# Design review: a minibinder against Sphingobacterium glyoxalase

The target was glyoxalase from Sphingobacterium, possibly a single domain of it.

Target sequence: MKRLYVILFLLLFGWDDFASAQATQPKDSLLLAKTFLLDIQRSLSKKQERQQKIVMLDSLINKGKSLDKVFHRSQLSHLSRSFQFILQSLVLYKSDLKIAADSPMERQYLDKNIPLLLKQIDNFRASRR

Starting binder sequence: MSDKEQLYELLSEFFDLLVAVKDFFEQYREENGLPPSEEELQVKEAIKIVAMLAEETAEEILA

Modelled complex:
Amino acid sequence: MKRLYVILFLLLFGWDDFASAQATQPKDSLLLAKTFLLDIQRSLSKKQERQQKIVMLDSLINKGKSLDKVFHRSQLSHLSRSFQFILQSLVLYKSDLKIAADSPMERQYLDKNIPLLLKQIDNFRASRR
Amino acid sequence: MSDKEQLYELLSEFFDLLVAVKDFFEQYREENGLPPSEEELQVKEAIKIVAMLAEETAEEILA
């Protein structure tokens, strides 16, 4: 048996999660995620040239990656997964802009699914009052 | 775990694998100065579809 399978298995078990995990209060994570999602909506609604959009998307993606580490520790794994889907949609949007491709489908995903996640976050916070 | 919860987990794992495949195609293309292939574009569409299916499954679980 080759050691390669053991190394790949350890990587698949989320070695990075073990090394970087820190507990935070779930309410704070949801508020941070909500604020970021609203920031995405405001940023995407601006009329910007393609290159300015790429720079903006870079900034949003970096912020989203940092927040994903914090939000992943929340008790609501489906909300954390939905956040990861939105983050990946930003990555795909930026990737298409870098090659001058039109990306109406990635934009449509964000326009549909950011409000849905915001609603799910608000519903969860209301149920925990 | 219900059948819908199992489906959601499978779609989430498939999403992660598709993202890894997409990253491989992008890296290969960029290192070789190539335009996007049809395979890369198909993988990007698959990522979007799988994310939509996962969200629909999650809505059914939570309903």

All structures and binding effects here were computed rather than measured, and they may be mistaken.

## Step 1: Glu45Ala and Glu55Leu

I'd call Glu45Ala with Glu55Leu a loser for predicted binding. On the binder's second helix, Glu45 had only grazed target Met105, whereas Glu55 had hydrogen-bonded to target Ser82 and rested against Phe85. Leucine cannot make that bond, which may explain the decline, but the variant could not be placed reliably on the target. The starting design remained the reference.

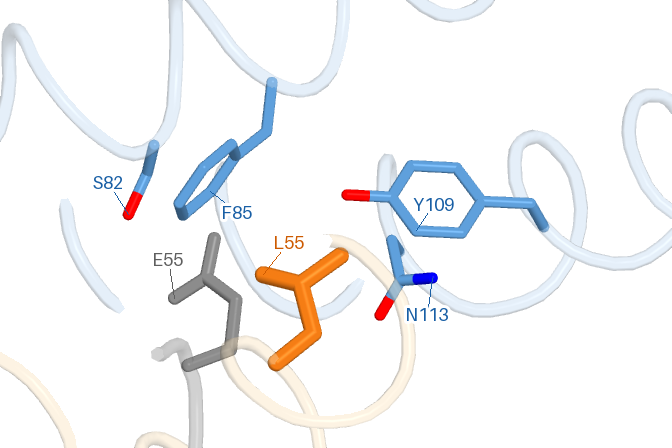
Glu55Leu near target Ser82, Phe85, Tyr109 and Asn113, with the old side chain gray, the new one orange and target residues blue. Throughout, dashed lines are the polar contacts of just the one model drawn; the text follows the consensus of the predictions, so the two can differ.

## Step 2: Phe15Met and Glu26Pro

Two mutations were made to the binder, Phe15Met and Glu26Pro, and the predicted outcome was a steep decline in binding. On the first helix, Phe15 had lain against target Phe85 and Gln88, and Glu26 had hydrogen-bonded to target Ser95. No dependable pose emerged. Methionine gave up an aromatic ring, while proline removed a hydrogen-bonding group and tends to disrupt helices, so either could have been responsible.

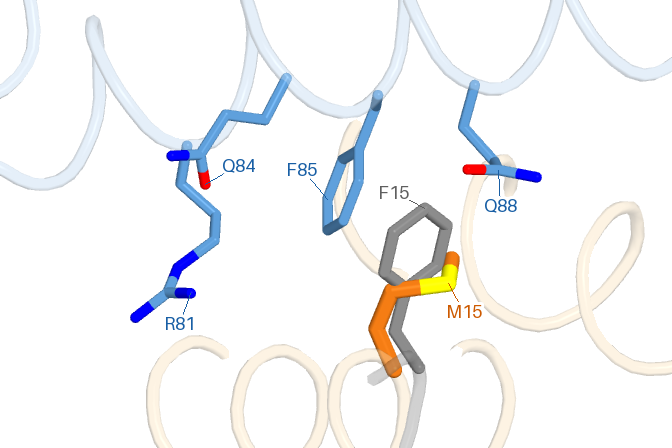
Phe15Met beside target Arg81, Gln84, Phe85 and Gln88.

## Step 3: Phe15Tyr and Lys48Arg

Status of Phe15Tyr with Lys48Arg: predicted affinity stayed about level with the reference. Tyrosine kept the contacts with target Phe85 and Gln88, as might be expected from its similar ring. On the second helix, Arg48 preserved lysine's packing against target Met105 and Glu106 and its salt bridge to Glu106, and added a bridge to Asp96. The pair brought no net benefit despite that addition and was not kept.

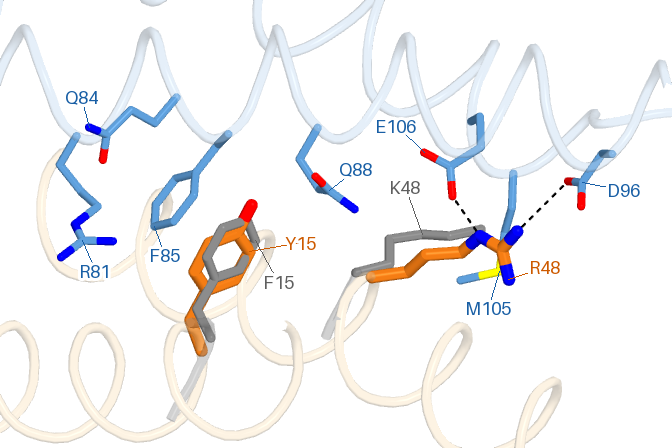
Phe15Tyr and Lys48Arg with target Phe85, Gln88, Asp96, Met105 and Glu106.

## Step 4: Ala51Asp and Glu59Ser

Introducing Ala51Asp and Glu59Ser lowered the binder's predicted affinity. Both sat on the second helix, where Ala51 had nestled against target Phe85 and Tyr109 and Glu59 had scarcely reached target Leu116. Burying a carboxylate between aromatic rings is usually costly, which made Asp51 the likelier cause, although the variant's position was too uncertain to confirm this.

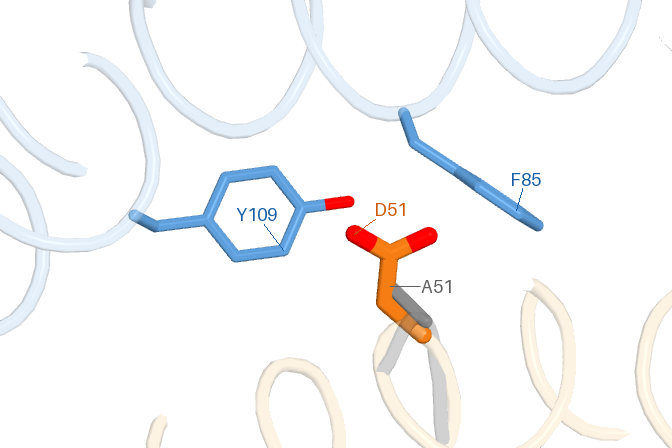
Ala51Asp, overlaid on the reference pose, with target Phe85 and Tyr109.

## Step 5: Phe15Ile and Glu45Gln

I'd count Phe15Ile with Glu45Gln as a loser for modelled binding. The binder's Phe15 had met target Phe85 and Gln88, while its Glu45 had been peripheral, and the new contacts could not be established. Isoleucine is hydrophobic but branches near the backbone and has no flat face. Alongside the methionine and tyrosine variants, this suggested that position 15 needed an aromatic ring.

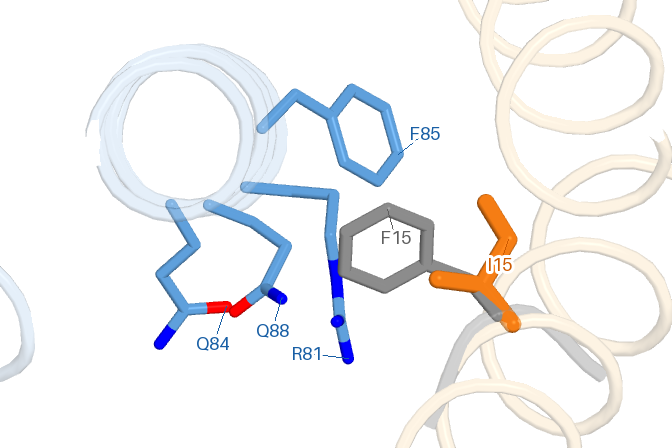
Phe15Ile, overlaid on the reference pose, with target Arg81, Gln84, Phe85 and Gln88.

## Step 6: Asp16Asn and Leu62Ile

The binder received Asp16Asn and Leu62Ile, and the computed outcome was a large decline in binding. Asp16, on the first helix, had formed a salt bridge with target Arg81, and Leu62, at the end of the second, had leaned on target His78. The variant had no trustworthy placement. Neutralizing the aspartate plausibly weakened an electrostatic anchor, though the altered branching at position 62 may also have mattered.

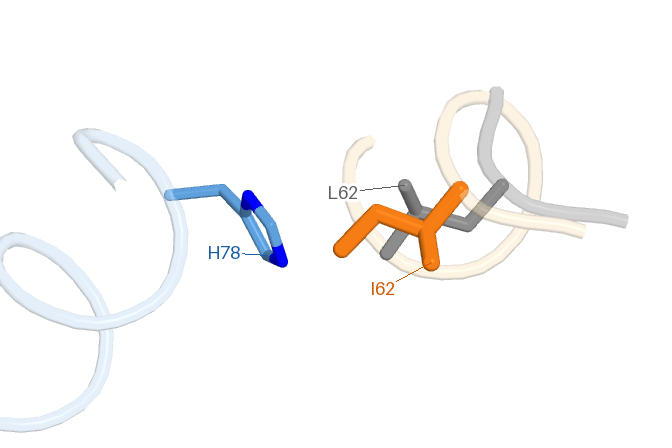
Leu62Ile, overlaid on the reference pose, beside target His78.

## Step 7: Lys48Arg and Glu55Lys

Status of Lys48Arg with Glu55Lys: predicted affinity diminished versus the reference. The binder's Lys48 had paired with target Glu106, and its Glu55 with target Ser82, but neither replacement could be located with confidence. Since Arg48 had been tolerated in step 3, suspicion fell on Lys55, which reversed the charge and could not accept a hydrogen bond from the serine.

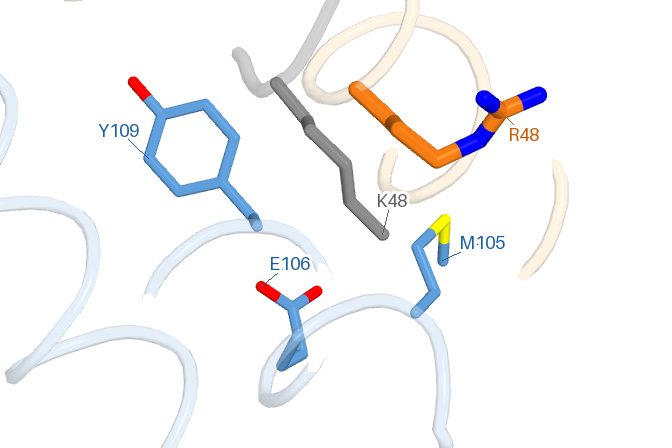
Lys48Arg near target Met105, Glu106 and Tyr109.

## Step 8: Ala51Met and Glu55Gln

Introducing Ala51Met and Glu55Gln greatly raised predicted affinity, and this design became the reference. Where alanine had reached only target Phe85 and Tyr109, Met51 also contacted target Gln88 and Ser89. Its long, flexible, nonpolar side chain probably filled space that alanine had left empty. Gln55 traded glutamate's contacts with target Ser82 and Phe85 for packing against Tyr109 and Asn113 and a hydrogen bond to Asn113. Neither mutation was tested alone, so the credit belonged to the pair.

The surrounding interface shifted too. Binder Met52 settled against target Met105, binder Glu59 gained a salt bridge to target Lys112, and binder Lys48 switched its bridge from target Glu106 to Asp96. Less favorably, binder Pro36 left target Ile99, and binder Glu45 approached the like-charged Asp96.

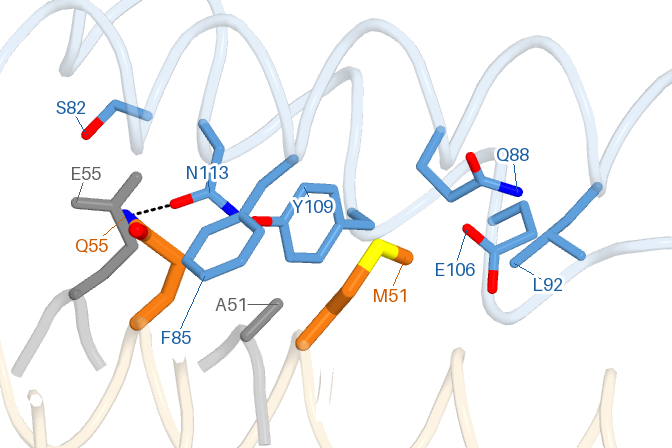
Ala51Met and Glu55Gln among target Ser82, Phe85, Gln88, Tyr109 and Asn113.

## Step 9: Tyr8Glu and Val19Leu

I'd call Tyr8Glu with Val19Leu a heavy loser for predicted binding. On the reference's first helix, Tyr8 had lain against target Arg81 and Phe85, and Val19 against target Gln88. No credible complex was obtained, even though glutamate could in principle pair with arginine. Loss of the ring, crowding by the larger leucine, or both could account for the result.

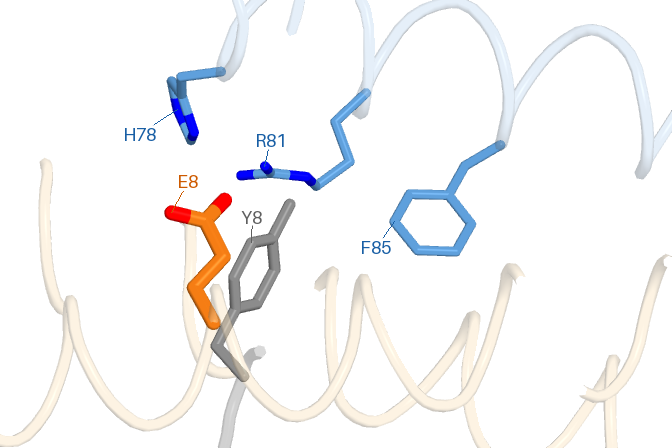
Tyr8Glu near target His78, Arg81 and Phe85.

## Step 10: Tyr8His and Phe15Asp

The mutations Tyr8His and Phe15Asp were made, and the outcome was a sharp decline in predicted binding. Both original rings had touched target Phe85, with binder Tyr8 also meeting target Arg81 and binder Phe15 meeting target Gln88. The variant's binding mode was unresolved. A smaller, more polar ring and a charged aspartate probably made poor cover for this aromatic patch.

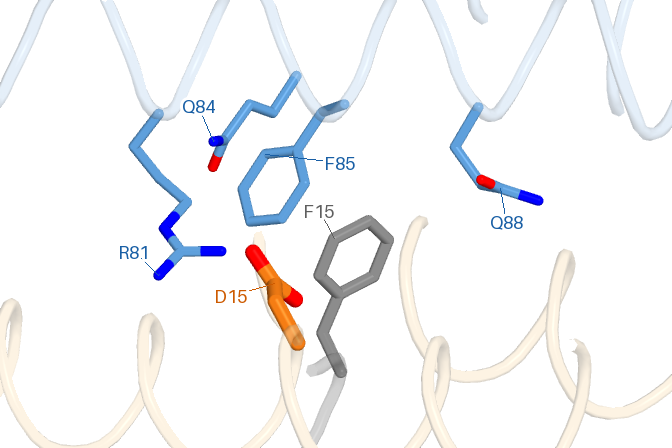
Phe15Asp, overlaid on the reference pose, with target Arg81, Gln84, Phe85 and Gln88.

## Step 11: Tyr8Gln and Lys48Arg

Status of Tyr8Gln with Lys48Arg: computed affinity fell far below the reference. Gln8 lost tyrosine's packing against target Arg81 and only brushed Phe85. Arg48 formed salt bridges with both target Asp96 and Glu106 but gave up lysine's contact with Leu92.

Elsewhere, binder Ser12 gained a hydrogen bond to target Arg81, binder Pro36 returned to target Ile99, and binder Glu45 moved clear of target Asp96. These apparent gains did not rescue the design. The missing ring at position 8 was the likelier cause, given that Arg48 had been tolerated on the earlier reference.

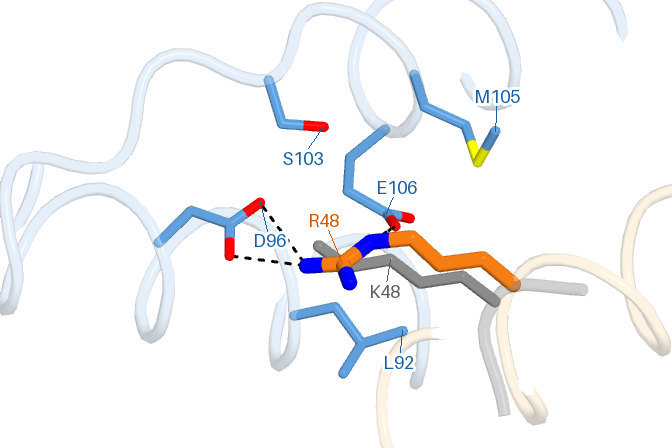
Lys48Arg with target Leu92, Asp96, Ser103, Met105 and Glu106.

## Step 12: Lys22Ser and Lys44Val

Introducing Lys22Ser and Lys44Val severely lowered expected affinity. Lys22, on the first helix, had merely skimmed target Gln88, Val91 and Leu92. Lys44, on the second, had stretched along target Leu92 and Ser95 and hydrogen-bonded to the serine. Valine has neither that reach nor a polar tip, so it seemed the more damaging mutation, but there was no reliable structure to check.

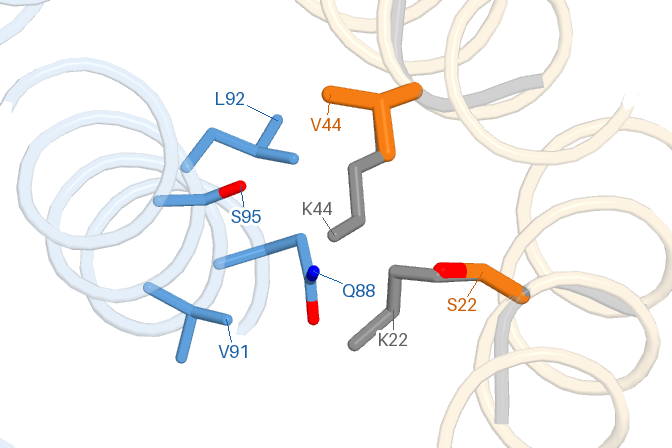
Lys22Ser and Lys44Val, overlaid on the reference pose, with target Gln88, Val91, Leu92 and Ser95.

## Step 13: Met52Gln and Glu59Met

I'd call Met52Gln with Glu59Met neutral for predicted binding, and the reference stood. On the second helix, Gln52 replaced methionine's packing against target Met105 with glancing contacts to Met105 and Tyr109. Met59 exchanged the salt bridge to target Lys112 for nonpolar contact with Leu116. Either both changes mattered little, or a loss at one position offset a gain at the other.

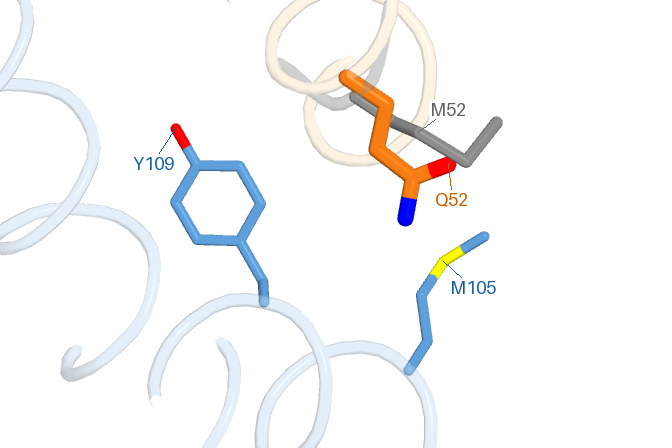
Met52Gln beside target Met105 and Tyr109.

## Step 14: Glu59Asn and Leu62Ala

The binder was given Glu59Asn and Leu62Ala, and the predicted outcome was an improvement in binding, making this the new reference. Asn59 gave up the salt bridge to target Lys112 and lay only loosely by Lys112, Asn113 and Leu116. Ala62, like the leucine before it, hardly reached target Gln120.

These local contacts did not explain the gain. Smaller side chains at the end of the second helix may have let it seat differently, since binder Gln55 now hydrogen-bonded to target Ser82 and rested against Phe85 and Tyr109. Binder Ser12 meanwhile lost its contact with target Arg81.

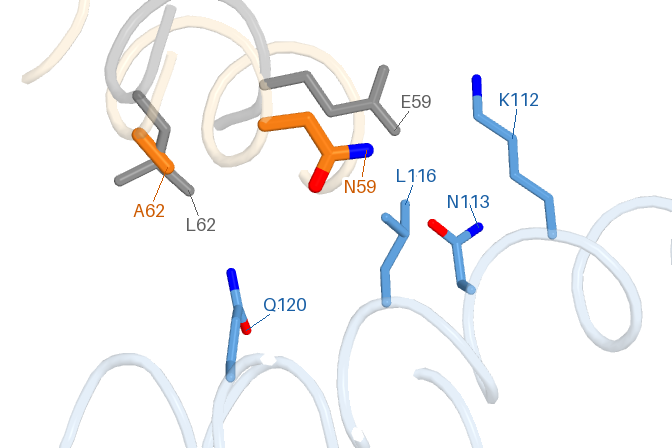
Glu59Asn and Leu62Ala near target Lys112, Asn113, Leu116 and Gln120.

## Step 15: Lys48Val and Gln55Tyr

Status of Lys48Val with Gln55Tyr: modelled affinity was greatly diminished versus the reference. Val48 still touched target Met105 and Glu106 but lost Leu92 and the salt bridge to Asp96. The bulky Tyr55 lay against target Asn113 and Leu116, abandoning Ser82, Phe85 and Tyr109.

Binder Met52 picked up target Tyr109, but packing was lost between binder Lys44 and target Ser95 and between binder Met51 and target Ser89. The pair seemed to disturb the fit along the second helix, and either mutation could have driven that.

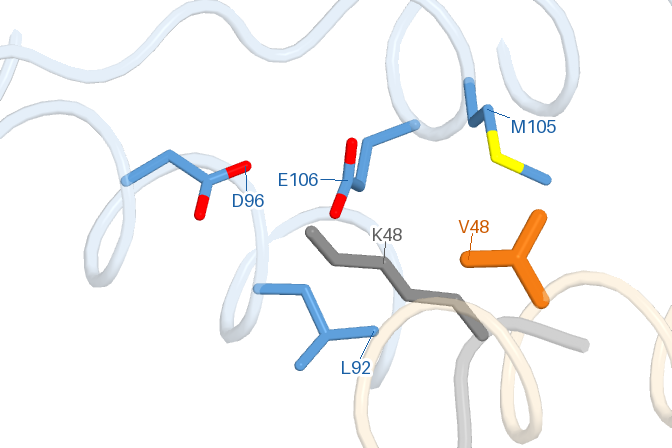
Lys48Val with target Leu92, Asp96, Met105 and Glu106.

## Step 16: Tyr8Phe and Val21Ala

Introducing Tyr8Phe and Val21Ala left predicted affinity about the same, and neither was carried forward. Phe8 kept the packing against target Arg81 and added His78, while binder Ser12 regained contact with that arginine. Position 21, also on the first helix, had no consistent target contact in either form. The tyrosine hydroxyl appeared dispensable as long as the ring remained.

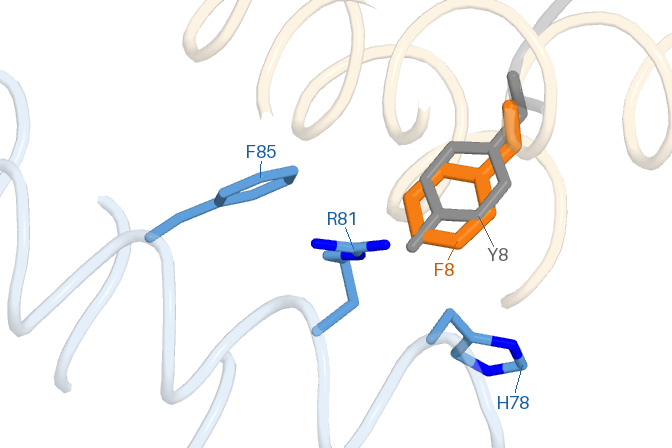
Tyr8Phe beside target His78, Arg81 and Phe85.

## Step 17: Tyr8Phe and Glu56Asp

I'd rate Tyr8Phe with Glu56Asp as neutral for computed binding, so the reference was unchanged. Phe8 again stood in for tyrosine against target Arg81, and binder Ser12 again joined it. On the second helix, Asp56 maintained glutamate's salt bridge to target Lys112 despite being one carbon shorter, perhaps because the flexible lysine could make up the distance.

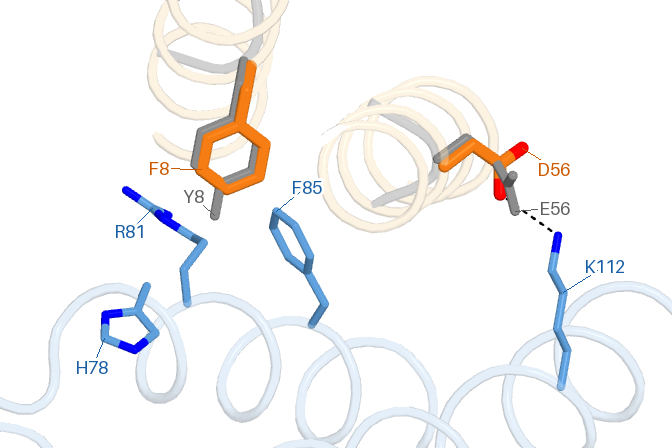
Tyr8Phe and Glu56Asp with target His78, Arg81, Phe85 and Lys112.

## Step 18: Tyr8Leu and Asn59Glu

Tyr8Leu and Asn59Glu were made together, and the outcome was a large decline in predicted binding. Leu8 lost target Arg81 and found no stable partner, suggesting that hydrophobicity alone could not replace the ring. Glu59 restored the salt bridge to target Lys112, yet binder Gln55 lost its hydrogen bond to target Ser82 and its packing against Phe85 and Tyr109. This mirrored step 14 and hinted that the bridge competed with the seating of Gln55, though the two mutations' effects could not be separated.

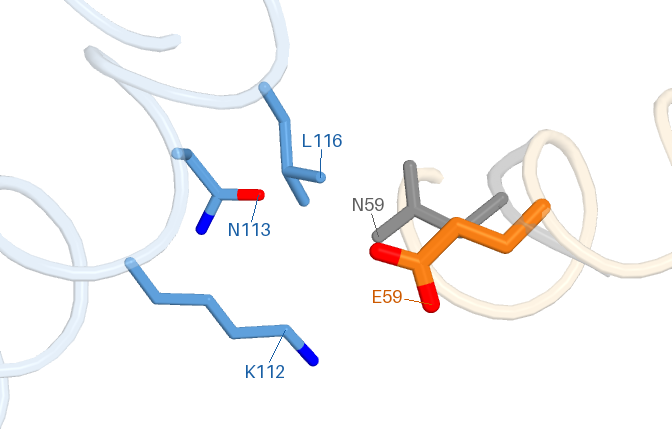
Asn59Glu near target Lys112, Asn113 and Leu116.

## Step 19: Lys44Arg and Lys48Glu

Introducing Lys44Arg and Lys48Glu sharply lowered predicted affinity. Arg44 stayed against target Leu92 and gained a salt bridge to Asp96, but lost the packing and hydrogen bond with Ser95. Glu48 still touched target Met105 and Glu106, but placed a negative charge beside both Asp96 and Glu106. That repulsion was the most plausible cause, with the loss of Ser95 a possible contributor. Renewed contacts from binder Ser12 and Pro36 did not compensate.

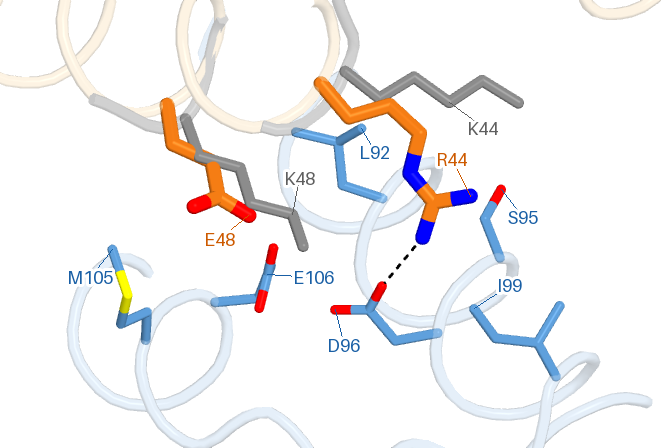
Lys44Arg and Lys48Glu among target Leu92, Ser95, Asp96, Met105 and Glu106.

## The best design and what the target favored

The best design came from step 14 and carried Ala51Met, Glu55Gln, Glu59Asn and Leu62Ala. It was predicted to bind far better than the starting design, with a confidently modelled interface.

Final binder sequence: MSDKEQLYELLSEFFDLLVAVKDFFEQYREENGLPPSEEELQVKEAIKIVMMLAQETANEIAA

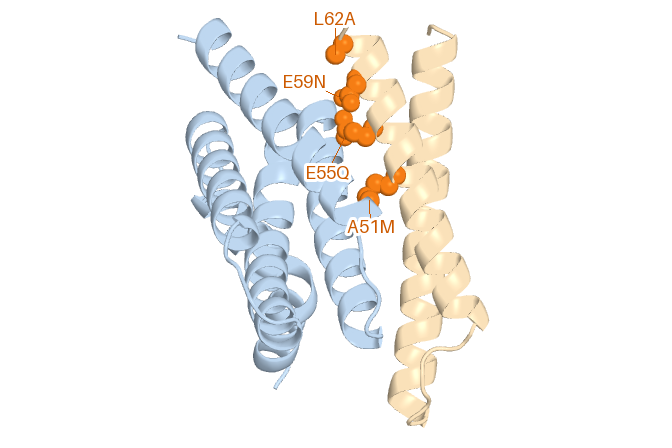
The whole final complex, with the target pale blue, the binder pale orange and the side chains that differ from the start as orange spheres.

The predictions favored a core of aromatic and other uncharged side chains around target Phe85. Binder positions 8 and 15 did best with phenylalanine or tyrosine, facing target Arg81 and the Phe85 and Gln88 patch respectively. The large gain paired methionine at binder position 51, reaching target Phe85, Gln88, Ser89 and Tyr109, with hydrogen-bonding glutamine at 55. Binder Val19, Ile47, Met52 and Ala54 supplied the surrounding packing.

Around that core, the models favored lysine at binder position 44 for target Leu92 and Ser95, and a long positive side chain at 48 for target Asp96 and Glu106. The preferred designs also retained acids at binder positions 16 and 56, opposite target Arg81 and Lys112, and benefited from the smaller Asn59 and Ala62 together.

Because every mutation came in a pair, advice on single positions remained an inference. Within that limit, the predictions argued against replacing the six-membered rings at binder positions 8 and 15, putting an acid at 48 or 51, shortening 44 or 48 to valine, using leucine, lysine or tyrosine at 55, or placing proline in the first helix. They gave no reward for extra salt bridges gained at the expense of the central packing.